A lysine on one of the target's helices stood out in this binding site: acidic side chains from both antibody chains met its charge, while hydrophobic residues lay against it. The target was the heme-binding protein annotated as a eukaryotic cytochrome b5 heme-binding domain-containing protein, possibly only one domain of it, and the binder was an antibody Fv. All structures and binding outcomes described here came from computational prediction, and none was measured.

Target sequence: MEFTPAQLIQYNGTDPSKPIYVAIKGRVFDVTTGKSFYGPGGAYAMFAGKDASRALAKMSKNDDDVTPSLDGLTEKEMGVLSDWEKKFEAKYPVVGRVV

Starting design: VH: EVQLVESGGGLVQPGGSLRLSCVASGFDFRYSIMNWVRQAPGKGLEWLSYIHHNSDYTYYADSVKGRFTISRDNAKNSMYLQMNSLRAEDTAVYYCVRDILVEILGVPDFVLASWGQGTLVTVSS VL: DIVMTQSPLSLPVTPGEPASISCRSSQSLYSLRLNELDWYLQKPGQSPQLLIYLASNRASGVPDRFSGSGSGTDFTLKISRVEAEDVGVYYCMQNYKIPTFGQGTRLEIK

The predicted pose of the binder on its target:
């Protein structure tokens, strides 16, 4: 399935009838089983309904870092992002892509 | 109190089928990742499969892929393992196991934390 | 698959003395500052119970005489003073990829 950013934000956990999605490098993951962390009030709730690639690469919770941009990331930061991708792939289904 | 109760084990001939059930209580089953793990008599542990809260997302160990099917019914707080084309090496105690989400150093991670008592499957000609 | 190798496979221990169990993985389990290595105890006639998660974190209700350490490929479970209720089989497990378990270490009182 394909999601625009405007569509993706609908899955930010504010509607309890909908799953919670987080995108990484354009892939949309269903993180609903992680709702204690990604849902409202959770430590990474700012990522819900958004592409969190830059924030995850930088280990950042800064709202300005919650973007798909990989510009200027160091080799170490790209490695961290790869590790997050592997962690998400292990436990969260991929349900689509951001377009 | 978390409880996981497996049932449906028994004696079956090679090539036969059996369906295991696990009834869960004491947690929100709808949002839990659930697993099957088995232990052959006198042997170690082997992870078999997990299922996400959305039943469409499942994963299998190579040893059972194509023969076993994991499923769930969230309305009944139940998980199932349909086992087909059974072989002697499938003889084992089968455990229902719940993942829990923990957080260490700001990183969430899943852990196989709650185990049922197991149900014995014996495949013998 | 990641192969997990435990040693020793049999561990007779005098009550009150320390015990140490080694677990080695065929590849590093380190990711995001964590090691994806868990320890389980299966007491006689019981199902496995979580003892240590992410190399060094005690599960709820686990006595502080149990500790875990290590990083990367080499991990250790220690019991500072073995008690009779510690008898059973100890398993390490990696959760870095599809979970796999070590062969088990049978701890017995001698």
């Amino acid at each position: 399935m394909e999601f625009t950013p405007a569509q993706l934000i609908q899955y930010n956990g504010t509607d309890p009838s909908k799953p919670i999605y987080v995108a990484i490098k354009g892939r949309v993951f269903d993180v609903t089983t992680g709702k204690s962390f990604y849902g409202p009030g959770g430590a990474y709730a700012m990522f819900a309904g958004k592409d969190a690639s830059r924030a995850l690469a930088k280990m950042s919770k800064n709202d300005d870092d919650v973007t798909p941009s990989l510009d200027g990331l160091t080799e170490k930061e790209m490695g961290v992002l790869s590790d997050w991708e592997k962690k998400f792939e292990a436990k969260y289904p991929v349900v689509g892509r951001v377009v | 109190e978390v409880q996981l109760v497996e049932s449906g084990g028994g004696l079956v001939q090679p090539g036969g089928s059996l369906r295991l059930s696990c009834v869960a209580s004491g947690f929100d089953f709808r949002y839990s990742i659930m697993n099957w793990v088995r232990q052959a008599p006198g042997k170690g542990l082997e992870w078999l499969s997990y299922i996400h809260h959305n039943s469409d997302y499942t994963y299998y160990a190579d040893s059972v892929k194509g023969r076993f099917t994991i499923s769930r019914d969230n309305a009944k707080n139940s998980m199932y393992l349909q086992m087909n084309s059974l072989r002697a090496e499938d003889t084992a105690v089968y455990y229902c196991v719940r993942d829990i989400l923990v957080e260490i150093l700001g990183v969430p991670d899943f852990v196989l934390a709650s185990w049922g008592q197991g149900t014995l499957v014996t495949v013998s000609s | 698959d990641i192969v997990m190798t435990q040693s020793p496979l049999s561990l007779p221990v005098t009550p009150g003395e320390p015990a140490s169990i080694s677990c080695r993985s065929s590849q590093s389990l380190y990711s995001l500052r964590l090691n994806e290595l868990d320890w389980y105890l299966q007491k006689p006639g019981q199902s496995p119970q979580l003892l240590i998660y992410l190399a060094s974190n005690r599960a709820s209700g686990v006595p502080d005489r149990f500790s875990g350490s290590g990083s990367g490929t080499d991990f250790t479970l220690k019991i500072s003073r073995v008690e009779a209720e510690d008898v059973g089989v100890y398993y390490c497990m990696q959760n870095y990829k599809i979970p796999t378990f070590g062969q088990g270490t049978r701890l017995e009182i001698k």

Residues are numbered sequentially along each chain, not by an antibody numbering scheme. Binder residues carry the label VH or VL, and unlabelled residues belong to the target. Each step was made on the parent, meaning the best design up to that point.

In the starting model, that lysine, Lys87, formed salt bridges with VH Asp109 and VL Glu36. CDR-H3 covered the aromatic residues Phe37, Trp84 and Tyr92, while CDR-H2 reached Asp30 and the stretch from Ala90 to Val95.

## Step 1: VH S55D

The CDR-H2 mutation VH S55D was predicted to improve binding, and the variant became the parent. Neither serine nor aspartate made a lasting contact with the target. Elsewhere, VH Ile33 lost its packing against Lys91, VH His52 left Tyr92, and the salt bridge from VH Asp99 to Lys91 dropped out. These contacts did not explain the gain.

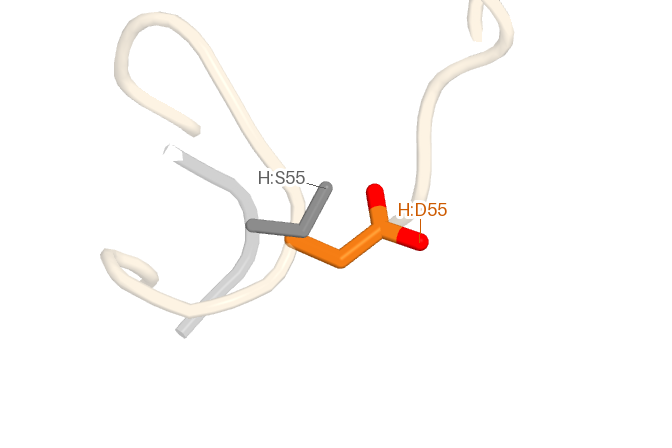
VH S55D, with no target residue near enough to draw; close-ups show the old side chain in gray, the new one in orange and target residues in blue. Only one of the repeated predictions is pictured each time, with dashes for its possible hydrogen bonds; the description keeps to bonds found in a majority of the models.

## Step 2: VL S31L

In CDR-L1, VL S31L improved predicted binding and was carried forward. The serine had only grazed Asp83, whereas leucine rested against Asp83, Lys86 and Lys87 on the helix. Charged residues still offer nonpolar surface, especially along the methylene chain of lysine, and leucine probably helped by covering it.

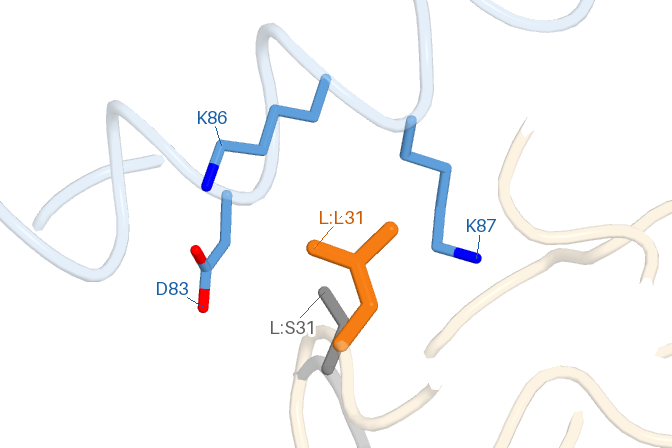
VL S31L beside target residues Asp83, Lys86 and Lys87.

## Step 3: VH P108N

VH P108N, in CDR-H3, was predicted to impair binding, so the parent stayed. Proline had sat among the rings of Phe37, Tyr44 and Trp84. Asparagine kept Phe37 and Tyr44 and added a hydrogen bond to Tyr38, but lost Trp84. Proline fits well against aromatic faces and restrains its own loop, and the new bond apparently did not repay those losses.

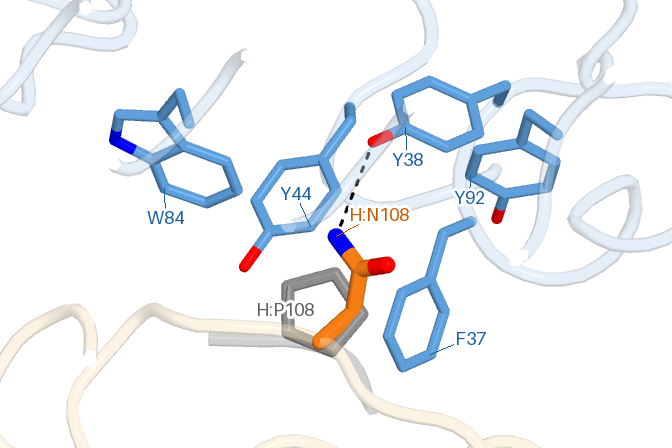
VH P108N among target residues Phe37, Tyr38, Tyr44, Trp84 and Tyr92.

## Step 4: VH P108Q

With VH P108Q at the same position, predicted binding was essentially unchanged, and proline was retained. Glutamine also lost Trp84, but it packed against Phe37, Tyr38, Tyr44 and Tyr92 and hydrogen-bonded to Tyr38 and Tyr92. Being a methylene longer than asparagine, it may have reached far enough to make up for the missing proline. A richer set of contacts did not make a better design.

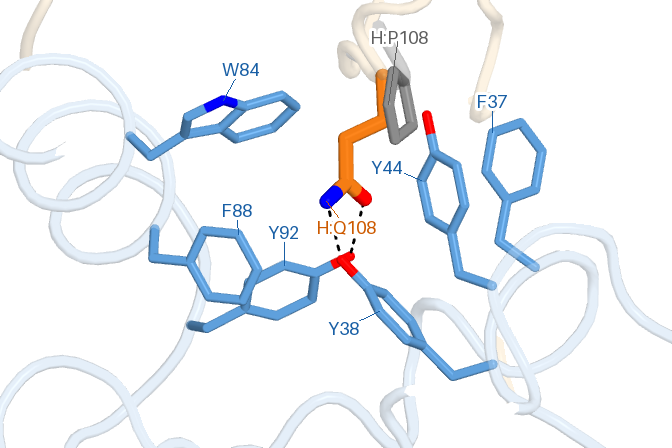
VH P108Q with target residues Phe37, Tyr38, Tyr44, Trp84, Phe88 and Tyr92.

## Step 5: VH L101I and VH F110Y

The CDR-H3 mutations VH L101I and VH F110Y together left predicted binding about level, and neither was kept. Isoleucine held on to Phe37 but gave up leucine's contact with Gly34. Tyrosine, like phenylalanine, lay against Lys91 and Tyr92, but it exchanged packing on Thr33 for hydrogen bonds to Thr33, Tyr92 and the backbone of Thr33 and Gly34. A buried hydroxyl must shed its water, which may have offset those bonds, or the two mutations may have cancelled each other.

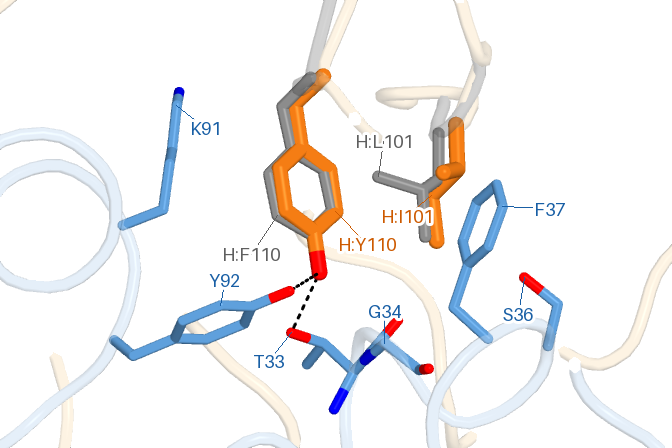
VH L101I and VH F110Y near target residues Thr33, Gly34, Phe37, Lys91 and Tyr92.

## Step 6: VL L31P

VL L31P was predicted to impair binding severely and was discarded. Leucine had covered Asp83, Lys86 and Lys87, but the proline variant could not be placed reliably on the target, so its contacts were unknown. Proline has no backbone NH and allows few backbone angles. It may have distorted CDR-L1 as well as removing the leucine's packing.

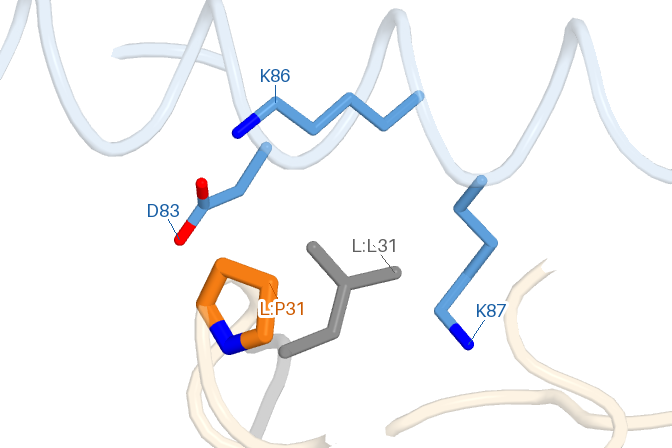
VL L31P, laid onto the parent's pose, with target residues Asp83, Lys86 and Lys87.

## Step 7: VH H53F

Modelled binding was impaired by VH H53F in CDR-H2, and the histidine stayed. It had hydrogen-bonded to Asp30 and packed against both Asp30 and Thr32. Phenylalanine kept only the packing against Asp30, while farther away VH Glu103 gained contact with Tyr44. A larger, wholly nonpolar ring was probably a poor neighbour for the aspartate's carboxylate.

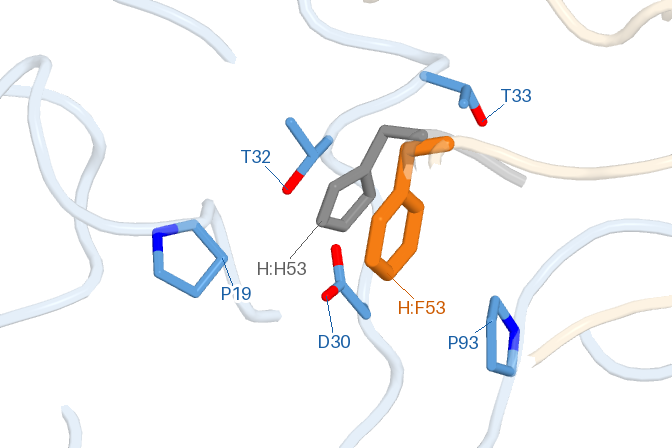
VH H53F with target residues Pro19, Asp30, Thr32, Thr33 and Pro93.

## Step 8: VL L32V

Shortening a CDR-L1 side chain through VL L32V made no appreciable difference to predicted binding, and the parent stood. Valine preserved leucine's contacts with Asp83, Trp84 and Lys87 and added Met59. VL Arg33 also met Met59, and VH Glu103 again touched Tyr44. Either aliphatic side chain seemed adequate for this patch.

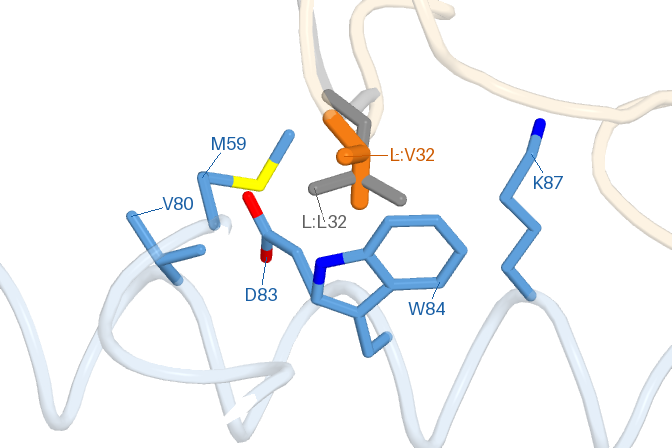
VL L32V against target residues Met59, Val80, Asp83, Trp84 and Lys87.

## Step 9: VH D99A

VH D99A, at the base of CDR-H3, was predicted to impair binding greatly and was not adopted. In this parent the aspartate formed a salt bridge with Lys91, whereas alanine made no stable contact. Leaving that lysine in the interface without its countercharge was a plausible cause. The bridge came and went between models, however, as step 1 showed, so the aspartate may also have supported the shape of the loop.

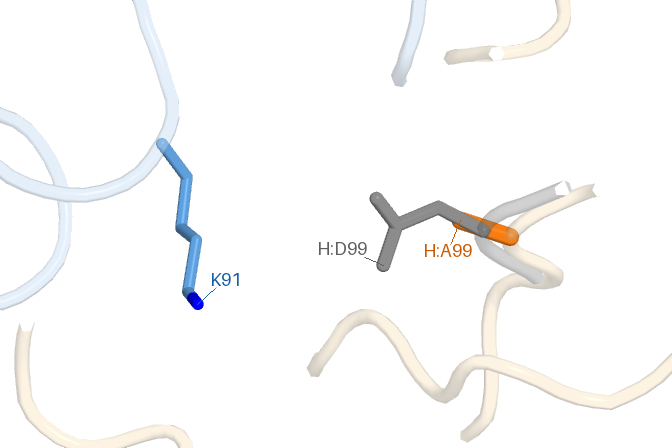
VH D99A beside target residue Lys91.

## Step 10: VH Y31L and VH V107E

Pairing VH Y31L in CDR-H1 with VH V107E in CDR-H3 sharply impaired predicted binding, and both were dropped. Tyrosine had packed against Thr32 and Lys35, but leucine merely brushed these and Thr33. Valine had lain against Trp84 and Lys87. Glutamate lost Trp84 while keeping Lys87 and forming a salt bridge with it, and the backbone of VH Pro108 gained a hydrogen bond to the same lysine.

Because Lys87 already had acidic partners, another may have added too little to pay for the lost packing. The damage could not be assigned to either mutation alone.

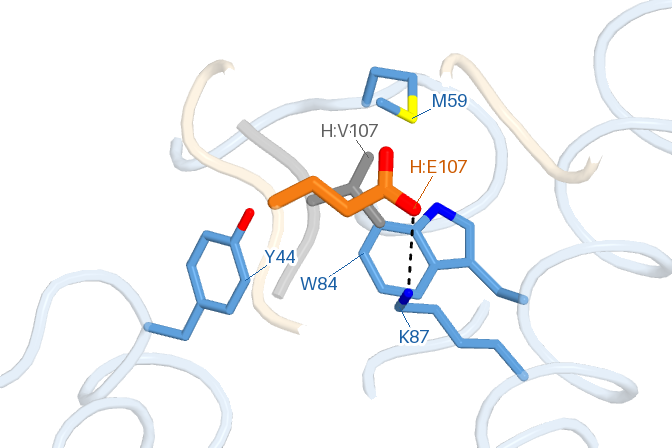
VH V107E with target residues Tyr44, Met59, Trp84 and Lys87.

## Step 11: VH D28E and VH G106Q

Together, VH D28E in CDR-H1 and VH G106Q in CDR-H3 were predicted to improve binding, and both passed into the new parent. The aspartate had made no persistent contact, but the longer glutamate reached Lys35 and formed a salt bridge. Glutamine kept the backbone hydrogen bond that glycine had made to Tyr44.

VH Glu103 also gained packing against Tyr44, though that had happened in steps 7 and 8 without a net benefit. The salt bridge was the most visible explanation, but neither mutation was tested separately.

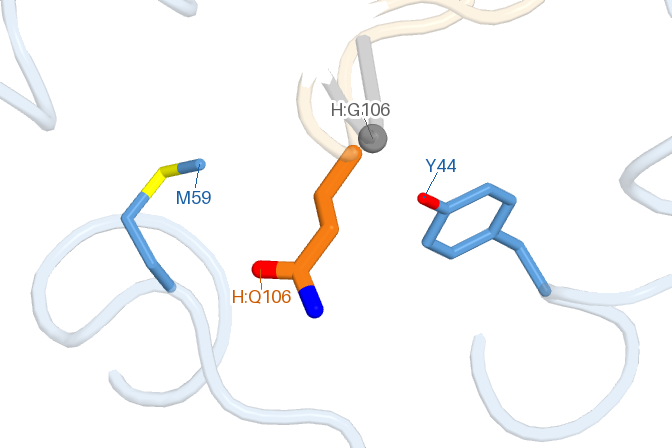
VH G106Q near target residues Tyr44 and Met59.

## Step 12: VH I104E

Predicted binding held steady after VH I104E, which was not carried forward. Neither isoleucine nor glutamate engaged the target consistently from this CDR-H3 position. That probably explained why so large a change in chemistry was tolerated.

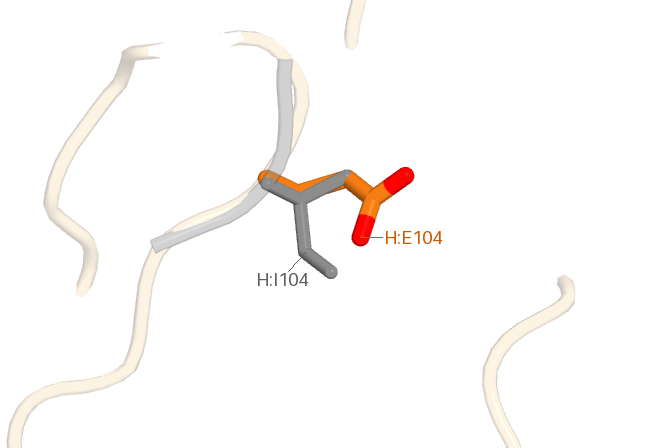
VH I104E, with no target residue close enough to be shown.

## Step 13: VH P108I

VH P108I was predicted to impair binding, and the parent kept its proline. Isoleucine retained Phe37 and Tyr44 and added Tyr38, but like asparagine and glutamine it lost Trp84. Hydrophobicity alone therefore seemed insufficient. The three replacements suggested that proline's shape or its contact with Trp84 mattered, and that only glutamine, which reached Tyr92, could compensate.

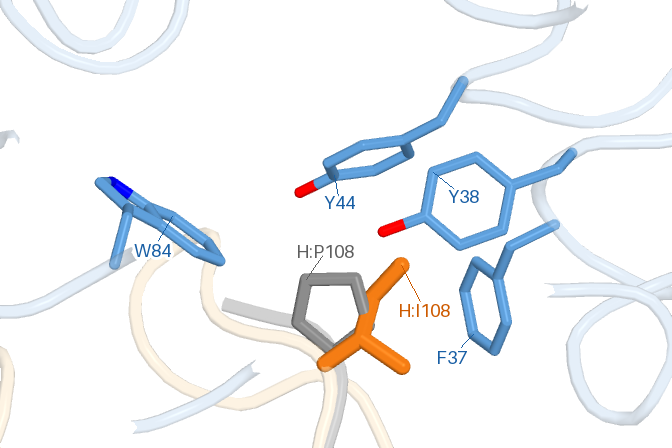
VH P108I among target residues Phe37, Tyr38, Tyr44 and Trp84.

## Step 14: VH H53N

The mutation VH H53N was roughly neutral for predicted binding and was not kept. Asparagine lost histidine's hydrogen bond to Asp30 and only skimmed Asp30, Thr32 and Thr33. Since that bond appeared dispensable, the penalty in step 7 more likely came from phenylalanine's bulk or nonpolar character than from the missing bond alone.

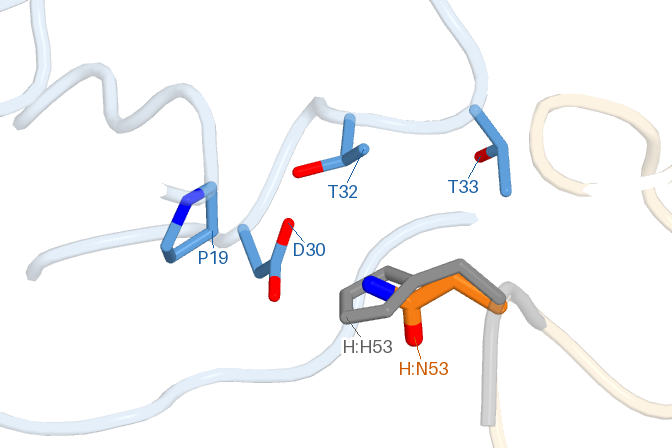
VH H53N with target residues Pro19, Asp30, Thr32 and Thr33.

## Step 15: VH V102W and VL L32W

VH V102W in CDR-H3 and VL L32W in CDR-L1 were jointly predicted to impair binding by a wide margin, and the parent remained. VH Val102 had only lightly touched Phe37, while VL Leu32 had fitted against Asp83, Trp84 and Lys87. The variant gave no trustworthy bound arrangement. Crowding by one or both indole rings was a reasonable guess, but there were no contacts to confirm it.

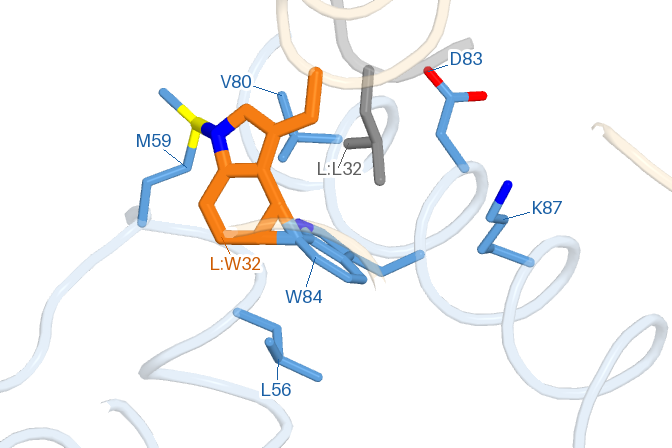
VL L32W with target residues Leu56, Met59, Val80, Asp83, Trp84 and Lys87.

## The final design and what the target favored

The best design was the parent formed in step 11, carrying VH D28E, VH S55D, VH G106Q and VL S31L. It was predicted to bind far better than the starting design, and its interface was modelled with confidence.

Final design: VH: EVQLVESGGGLVQPGGSLRLSCVASGFEFRYSIMNWVRQAPGKGLEWLSYIHHNDDYTYYADSVKGRFTISRDNAKNSMYLQMNSLRAEDTAVYYCVRDILVEILQVPDFVLASWGQGTLVTVSS VL: DIVMTQSPLSLPVTPGEPASISCRSSQSLYLLRLNELDWYLQKPGQSPQLLIYLASNRASGVPDRFSGSGSGTDFTLKISRVEAEDVGVYYCMQNYKIPTFGQGTRLEIK

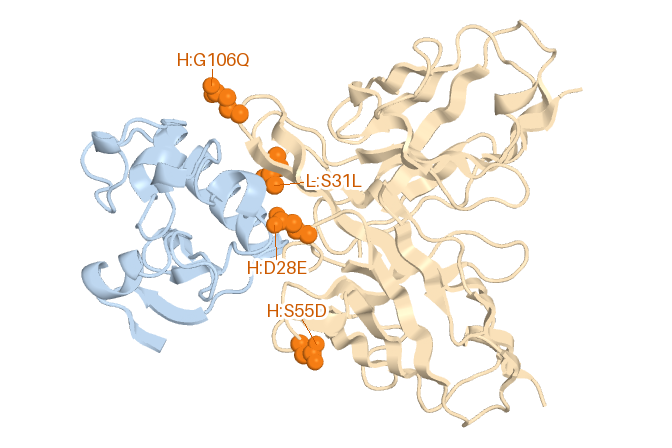
The whole final complex, with the target in pale blue, the binder in pale orange and the side chains that differ from the start as orange spheres.

The predictions favored acidic partners for the target's lysines. VH Asp109 and VL Glu36 held Lys87, and VH Glu28 reached Lys35. VH Asp99 was worth keeping near Lys91, even though the final model lacked that salt bridge and showed VL Asn95 hydrogen-bonding to the lysine. Around it, VH Ile33 and VH Phe110 supplied nonpolar packing, while VH Tyr50 and VH His52 bonded to the backbone of Ala90 and Lys91.

The predictions also favored compact nonpolar residues on the helix and the aromatic patch: leucine at VL 31, leucine or valine at VL 32, and proline at VH 108, where glutamine was the only replacement tried that matched it. Beside Asp30, VH 53 suited a polar histidine or asparagine, and aspartate was preferred to serine at VH 55 for no visible reason.

The changes to avoid, according to the models, were proline at VL 31, phenylalanine at VH 53, alanine at VH 99, and asparagine or isoleucine at VH 108. Two pairs were also strongly disfavored: VH Y31L with VH V107E, which gave up packing despite adding a salt bridge, and tryptophans at VH 102 and VL 32, which put large rings where smaller aliphatic side chains had fitted.